The target is the transcription factor CBF/NF-Y/archaeal histone domain-containing protein from Chlorarachniophyceae.

Target sequence: MAANPSSVVETPKSSEEFLKENLELPIATVSRIIKNALPNNTQVAKDVKSLFSKAAGIFIIYLSTHANEICQERKKSTISAQDVLAAVKEIEMEDFLPSLEKYLEEFRNSNTKKRNKAKQPSPSPPGSSSKKQKTS

Starting minibinder sequence: SIISFIIKIFKRLAILLAKENGGDADEVEKEVDELEKRAEETDDPEEILKIAEEMAKVLLKVS

Predicted starting complex, target first:
């Protein structure tokens, strides 16, 4: 039963080495994104999909590394969307921030709608407005 | 479009990695700027995809 004590540690591969070996998005995901951006009859070669998948993986690792540094500077244990947005600015890609902020808002609104539908409708921010400018 | 968005991301990352990895960042920047200009001058989806492929190749080369 204790035949493999050394395999428990998994010392031959670091987290970074593991990520490098898996530096690509799934091909199906890449294919769907590309086809949605092109006319229906545009064909995309498999090696093009592989290139895009690998390139996107590199971007994700690069961005995640910066976002993790920001998260640690803020003394948090979980990377937040704000950490990712700050990382986008740090790597000089702030041109993309308006689009990303818009997506984030839409994503949060969609999740809020799902919860409100399950709980019965109530205004999303009831607590913040229960005390308007008038105490009257 | 999404492909134009991808082209811009790959361009910016290629330049950043070329600088960080000590390669010829000026040459990389010229190459990716020309690719982006070509993408802006066409509305042919197949040409835009080819330019995105070329941009991805530059990014992988400097990574």
């Amino acid at each position: 039963m204790a035949a493999n004590p050394s395999s428990v540690v998994e010392t031959p591969k670091s987290s970074e080495e593991f990520l490098k070996e898996n530096l690509e998005l799934p091909i199906a995901t890449v294919s769907r994104i590309i086809k949605n951006a092109l006319p229906n009859n545009t064909q995309v070669a498999k090696d093009v999909k592989s290139l895009f998948s690998k390139a996107a993986g590199i971007f994700i690792i690069y961005l995640s590394t910066h976002a993790n540094e920001i998260c640690q500077e803020r003394k948090k244990s979980t990377i937040s969307a704000q950490d990712v947005l700050a990382a986008v600015k740090e790597i000089e890609m702030e041109d993309f921030l308006p689009s990303l902020e818009k997506y984030l808002e839409e994503f949060r609104n969609s999740n809020t709608k799902k919860r409100n539908k399950a709980k019965q409708p109530s205004p999303s921010p009831p607590g913040s407005s229960s005390k308007k400018q008038k105490t009257s | 479009s999404i492909i134009s968005f991808i082209i811009k991301i790959f361009k910016r990352l290629a330049i950043l990695l070329a600088k960080e990895n000590g390669g010829d960042a000026d040459e990389v920047e010229k190459e990716v700027d020309e690719l982006e200009k070509r993408a802006e001058e066409t509305d042919d989806p197949e040409e835009i995809l080819k330019i995105a492929e070329e941009m991805a190749k530059v990014l992988l080369k400097v990574s």

All structures and changes in binding described here are computed predictions, not measurements.

The first variant combines K8W and A56Y, and is predicted to be very harmful relative to the starting design, which remains the parent sequence. In the parent, binder Lys8 lies against target Phe96 and binder Ala56 against target Phe52. With aromatic rings at both positions, no reliable complex emerges. Crowding is plausible, though either mutation could be responsible.

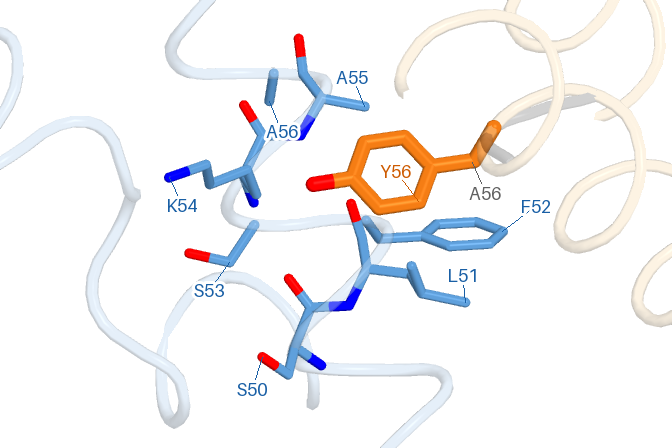
A56Y overlaid on the parent pose near target Leu51, Phe52 and Ala55, with the old side chain gray, the new one orange and target residues blue. Each close-up shows one of several predicted models, with close polar atoms joined by dashes; some don't hold up in repeat predictions, and the text doesn't count them.

F5M with L59W also underperforms badly in silico. Binder Phe5 normally meets target Phe96, and binder Leu59 covers target Ala55, but the variant cannot be placed with confidence. Tryptophan may be too large for the leucine's space, or the aromatic pairing may be missed.

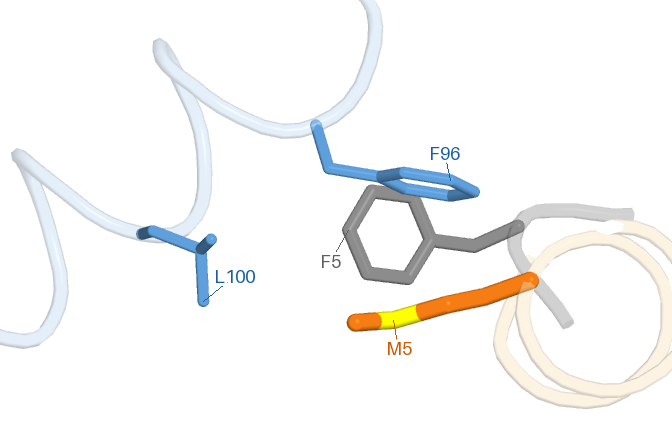
F5M beside target Phe96 and Leu100.

A56I is predicted to be helpful and enters the parent sequence. Where alanine touches only target Phe52, isoleucine also reaches Leu51 and Ala55 on the same helix. Elsewhere, binder Ile3 gains contact with target Phe52, while binder Leu60 loses target Leu51. A medium aliphatic side chain appears to fill hydrophobic space that alanine leaves empty and that the earlier tyrosine may overfill.

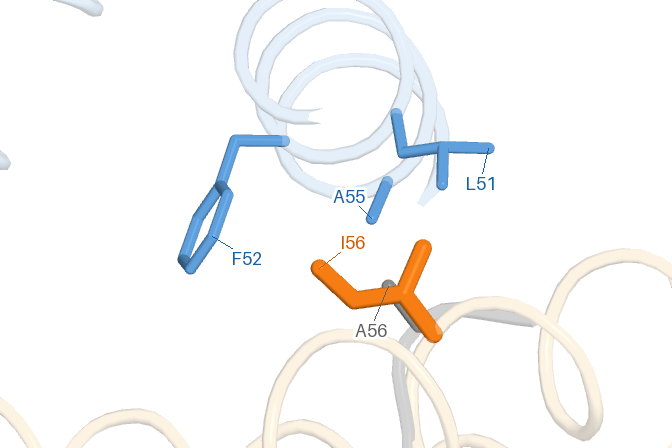
A56I among target Leu51, Phe52 and Ala55.

The single mutation R12Q is predicted to be very harmful. In the parent, binder Arg12 rests on target Met93 and forms a salt bridge with target Asp95; with glutamine, the binding mode becomes uncertain. This shorter, neutral side chain probably lacks the reach and charge that suit an acidic stretch of the target.

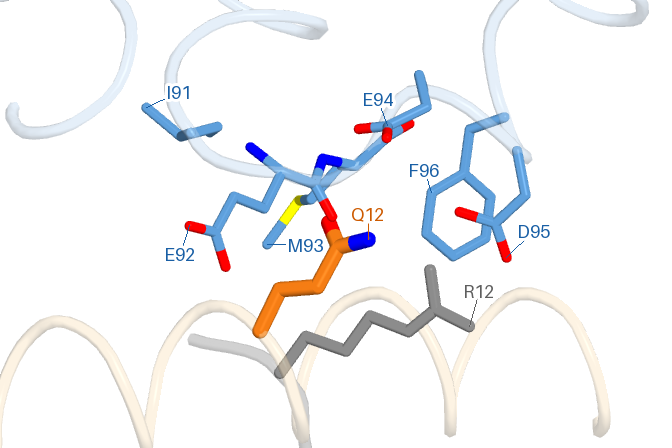
R12Q overlaid on the parent pose near target Glu92, Met93 and Asp95.

I3M outperforms the parent sequence in silico and is carried forward. Binder Ile3 contacts target Phe52, and methionine keeps that contact while adding target Ala37 and Leu38. Its longer, unbranched chain seems able to span these nonpolar residues, which come from separate segments of the target.

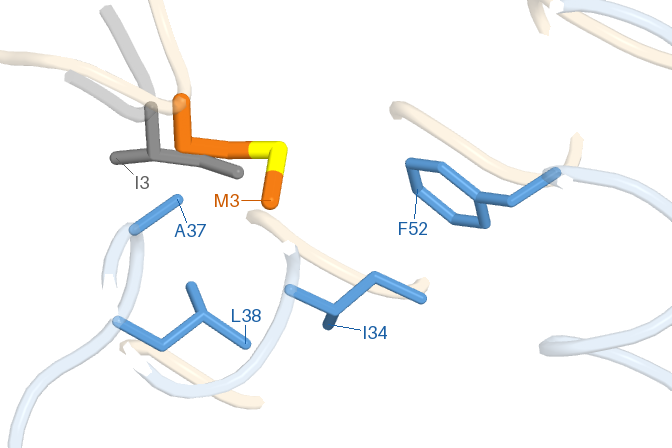
I3M with target Ile34, Ala37, Leu38 and Phe52.

With L60Q, the design underperforms by a wide margin in silico. Binder Leu60 lies along target Lys54, whereas the glutamine variant has no dependable placement. The stem of a lysine is hydrocarbon, and leucine probably covers it better than a polar amide can.

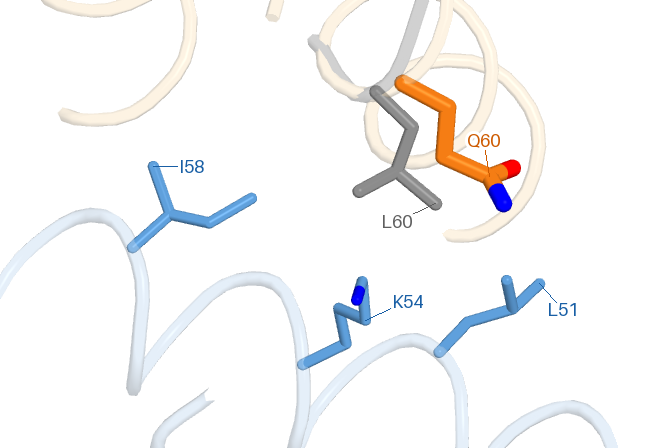
L60Q overlaid on the parent pose near target Leu51, Lys54 and Ile58.

Together, L13V and P45F are predicted to be strongly harmful. Binder Leu13 sits among target Ile58, Phe59 and Tyr62, and binder Pro45 meets target Pro39. No convincing complex remains after the mutations. Valine may fall short of the hydrophobic cluster, or phenylalanine may crowd the target loop.

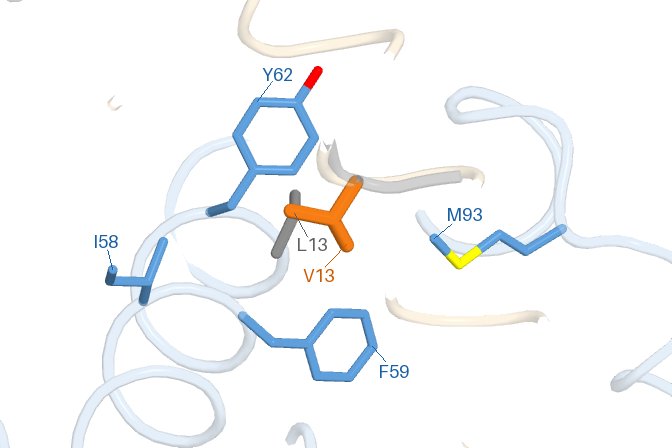
L13V overlaid on the parent pose near target Ile58, Phe59 and Tyr62.

A variant carrying I9L and L13G underperforms severely in silico. Binder Ile9 ordinarily bridges target Phe59 and Phe96, next to the cluster that binder Leu13 occupies, and the variant finds no clear position on this surface. Glycine removes a side chain and tends to destabilize helices, making it the likelier cause, although the altered branching at position 9 may contribute.

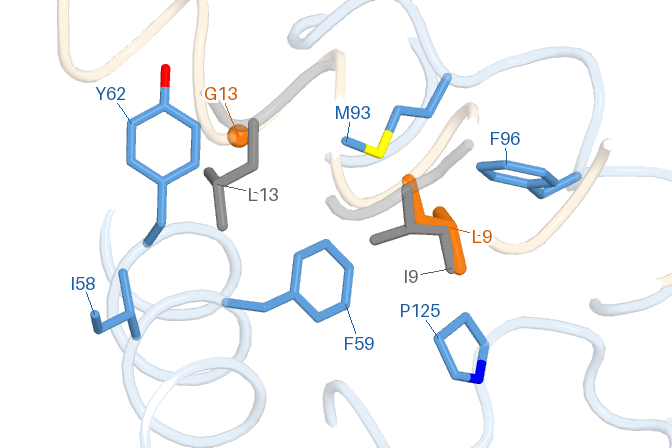
I9L and L13G overlaid on the parent pose near target Ile58, Phe59, Tyr62 and Phe96.

L49M is predicted to be harmful. Binder Leu49 contacts target Leu38, Val44, Val48 and Phe52, and methionine trades Val48 for Ile34 within that pocket. Binder Pro45 also gains target Thr42, while binder Leu60 loses target Lys54. Leucine's compact shape may fit better, since a flexible methionine costs more to hold still.

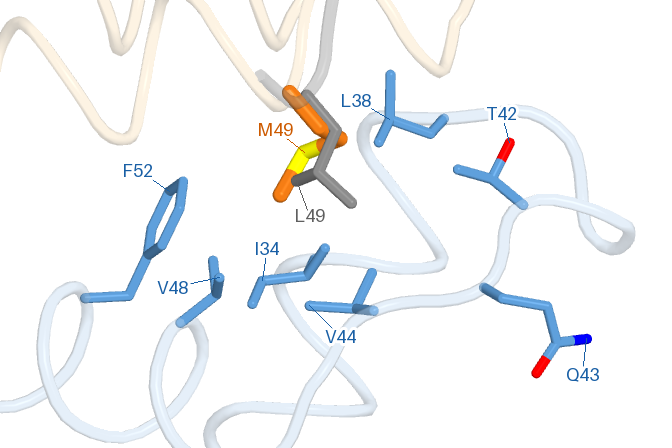
L49M among target Ile34, Leu38, Val44, Val48 and Phe52.

The mutation I6V likewise underperforms in silico. Binder Ile6 only grazes target Ile33, Ala37 and Phe52, and valine retains just the light touch on Phe52. Removing one carbon may loosen packing here, suggesting that even glancing contacts can matter.

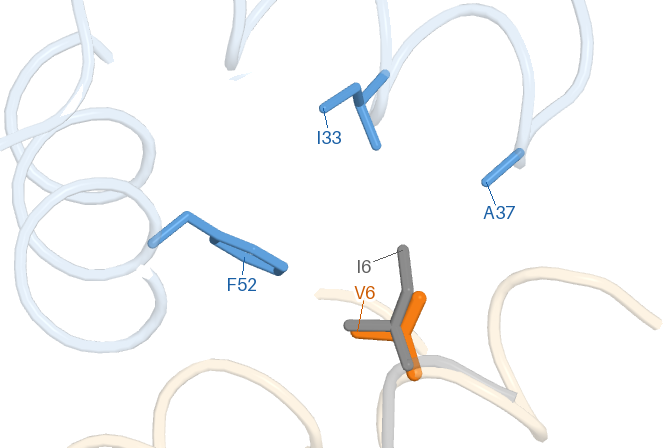
I6V near target Ile33, Ala37 and Phe52.

Pairing I2K with L60S is predicted to be very harmful. Lysine at binder position 2 preserves isoleucine's contact with target Ala37, but serine at position 60 gives up target Lys54 and finds no lasting partner. That loss echoes L60Q, although the new charge at position 2 could share the blame.

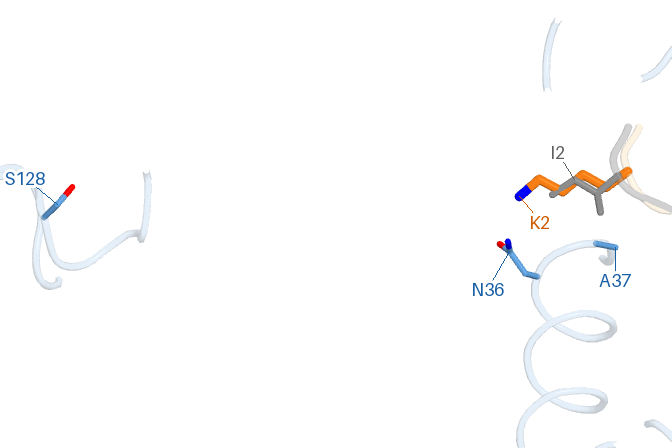
I2K beside target Asn36 and Ala37.

R12I greatly underperforms the parent sequence in silico. In the current parent, binder Arg12 leans on target Met93 and makes its salt bridge with target Glu92. Isoleucine yields no trustworthy complex, which suggests that a short hydrophobic group cannot stand in for the long, charged one.

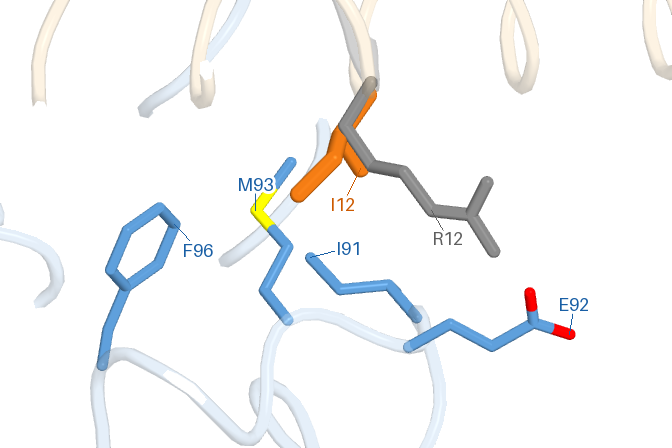
R12I overlaid on the parent pose near target Glu92 and Met93.

The combination of M3Y and E46S is predicted to be highly harmful. Binder Met3 fits against target Ala37, Leu38 and Phe52, while binder Glu46 merely brushes target Thr42. The variant's interface is unresolved. A rigid ring may not follow methionine's path, though serine could also weaken the binder's third helix.

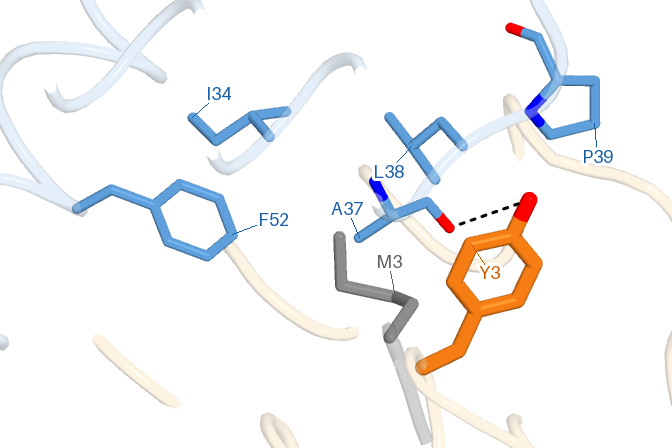
M3Y with target Ala37, Leu38 and Phe52.

In silico, R12M underperforms sharply. Methionine could in principle mimic the packing of arginine's stem on target Met93, but it cannot form the salt bridge to target Glu92, and no settled arrangement is found. A flexible chain without the charged tip appears insufficient.

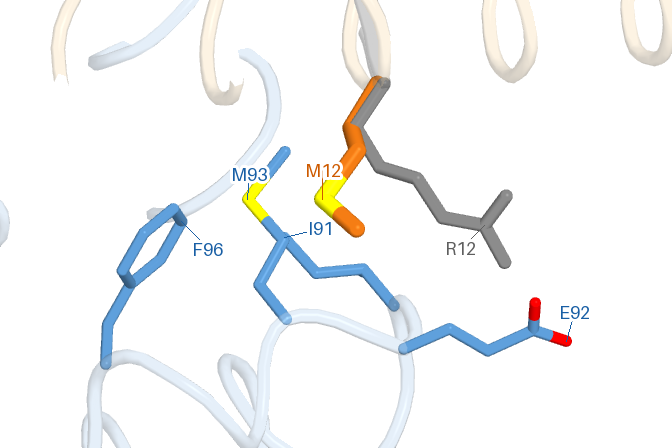
R12M overlaid on the parent pose near target Glu92, Met93 and Phe96.

F5M and L16N together are predicted to be helpful, and both join the parent sequence. Binder Met5 keeps phenylalanine's contact with target Phe96. Binder Asn16 stays against target Tyr62 and replaces leucine's packing on target Ile91 with a hydrogen bond to that residue's backbone. Binder Ile9 gains target Met93, and binder Leu60 loses target Lys54. The hydrogen bond may help anchor the first helix, but neither mutation is tested alone. Because Met5 is tolerated here, L59W becomes the stronger suspect in their earlier pairing.

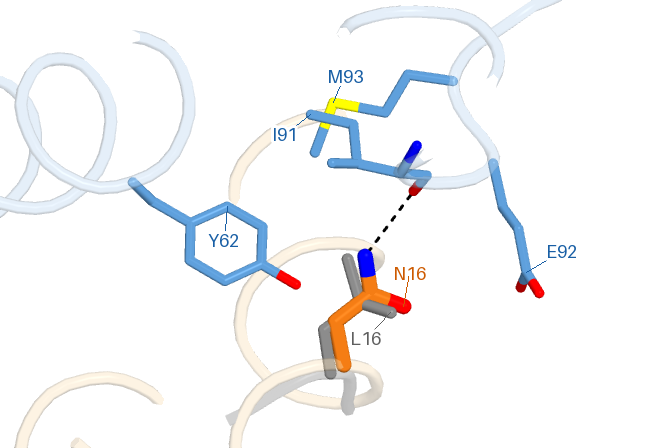
L16N near target Tyr62, Ile91, Glu92 and Met93.

L13R with I56F underperforms the new parent sequence drastically in silico. Binder Leu13 faces target Ile58, Phe59 and Tyr62, and binder Ile56 faces target Leu51, Phe52 and Ala55. The variant has no credible fit, perhaps because it buries a charge in the first patch, forces a ring into the second, or both.

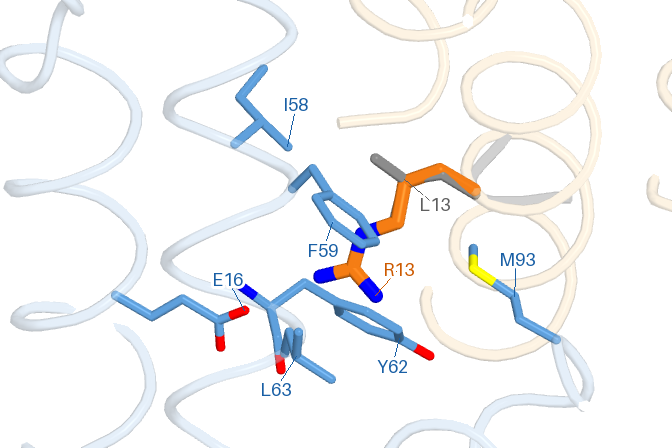
L13R overlaid on the parent pose near target Ile58, Phe59 and Tyr62.

The variant with R12Y and L13I is predicted to be very harmful. In this parent, binder Arg12 contacts target Met93 without a salt bridge, and binder Leu13 holds its usual cluster; the variant's placement is uncertain. Losing arginine could suffice, as the single mutations suggest, but isoleucine's branching near the backbone may also disturb packing at position 13.

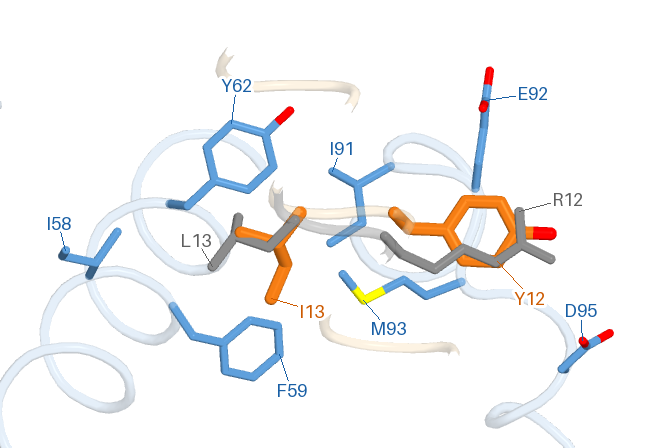
R12Y and L13I overlaid on the parent pose near target Ile58, Phe59, Tyr62 and Met93.

I2N with P45E is predicted to be harmless but brings no clear gain, so the parent sequence stays. Binder Asn2 maintains the contact with target Ala37. Binder Glu45 exchanges proline's contact with target Pro39 for packing against target Leu38, Asn40 and Thr42, with hydrogen bonds to Thr42 and to the side chain and backbone of Asn40. Binder Leu60 also regains target Lys54. The cost of stripping water from polar groups may offset the new bonds, or the two mutations may cancel.

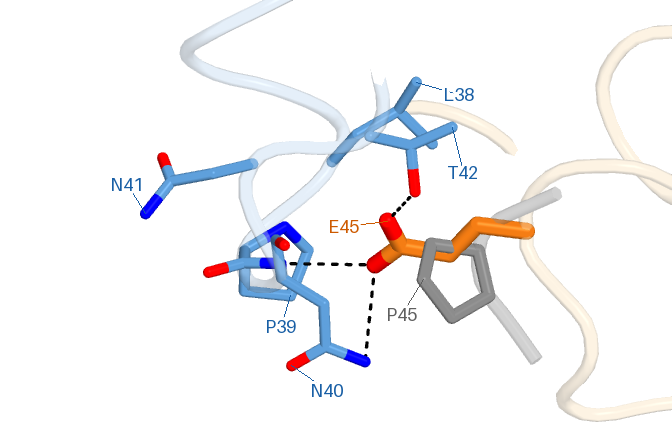
P45E beside target Leu38, Pro39, Asn40 and Thr42.

M3V combined with I6E underperforms heavily in silico. Binder Val3 keeps target Leu38 but loses target Ala37 and Phe52, while binder Glu6 presses on that same phenylalanine, which isoleucine only skims. Binder Leu49 loses target Val44, although binder Arg12 and Leu60 pick up target Glu92 and Lys54, respectively. Reduced coverage and a charge against a nonpolar surface are both plausible causes.

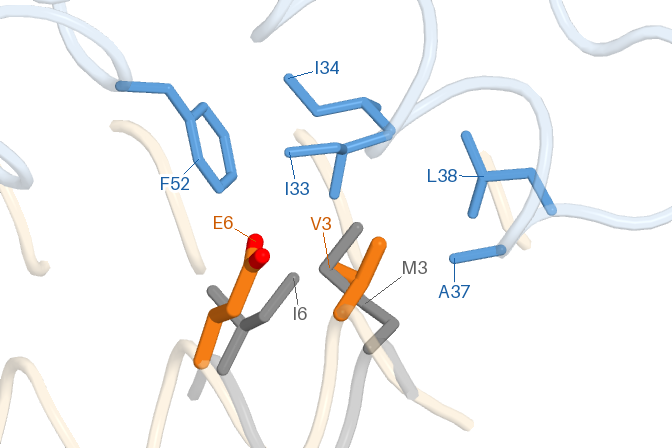
M3V and I6E with target Ile33, Ala37, Leu38 and Phe52.

The best design overall carries I3M, F5M, L16N and A56I, and far outperforms the starting design in silico, with a confidently predicted interface.

Final sequence: SIMSMIIKIFKRLAINLAKENGGDADEVEKEVDELEKRAEETDDPEEILKIAEEMIKVLLKVS

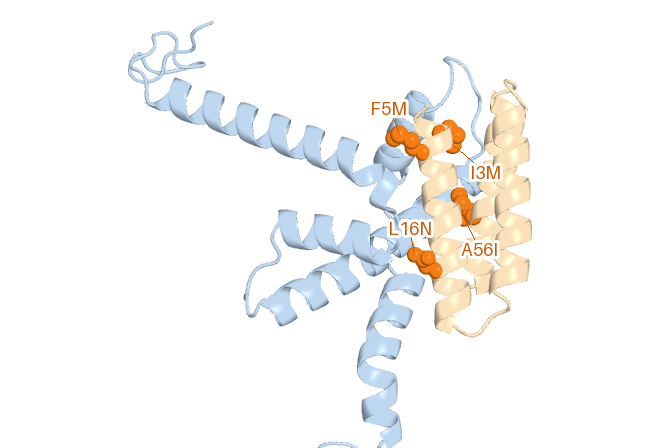
The final complex, with the target pale blue, the binder pale orange and side chains that differ from the start as orange spheres.

The predictions favor a binder whose first and third helices present a largely hydrophobic face of closely sized side chains. Around target Phe52, single mutations support methionine over isoleucine at binder position 3, isoleucine over valine at 6, leucine over methionine at 49, and isoleucine over alanine at 56. Binder Ile9 and Leu13 cover the patch formed by target Ile58, Phe59, Tyr62 and Phe96. Every variant that replaces Leu13 fares much worse, although each carries a second mutation. Leucine is also preferred to polar residues at binder position 60, for reasons its intermittent contact with target Lys54 does not fully explain.

Among polar positions, the predictions favor binder Arg12 beside target Met93 and its acidic neighbors, even though the salt bridge shifts and is absent from the final model. Binder Asn16, favored in company with Met5, hydrogen bonds to the backbone of target Ile91, while the unmutated binder Glu20 does so to target Tyr62. Additional hydrogen bonds from binder position 45 come with no net benefit. On the less certain evidence of paired mutations, the changes to avoid are aromatic rings at binder positions 3, 56 and 59, shortened side chains at 3 and 13, and charges at 6 and 13.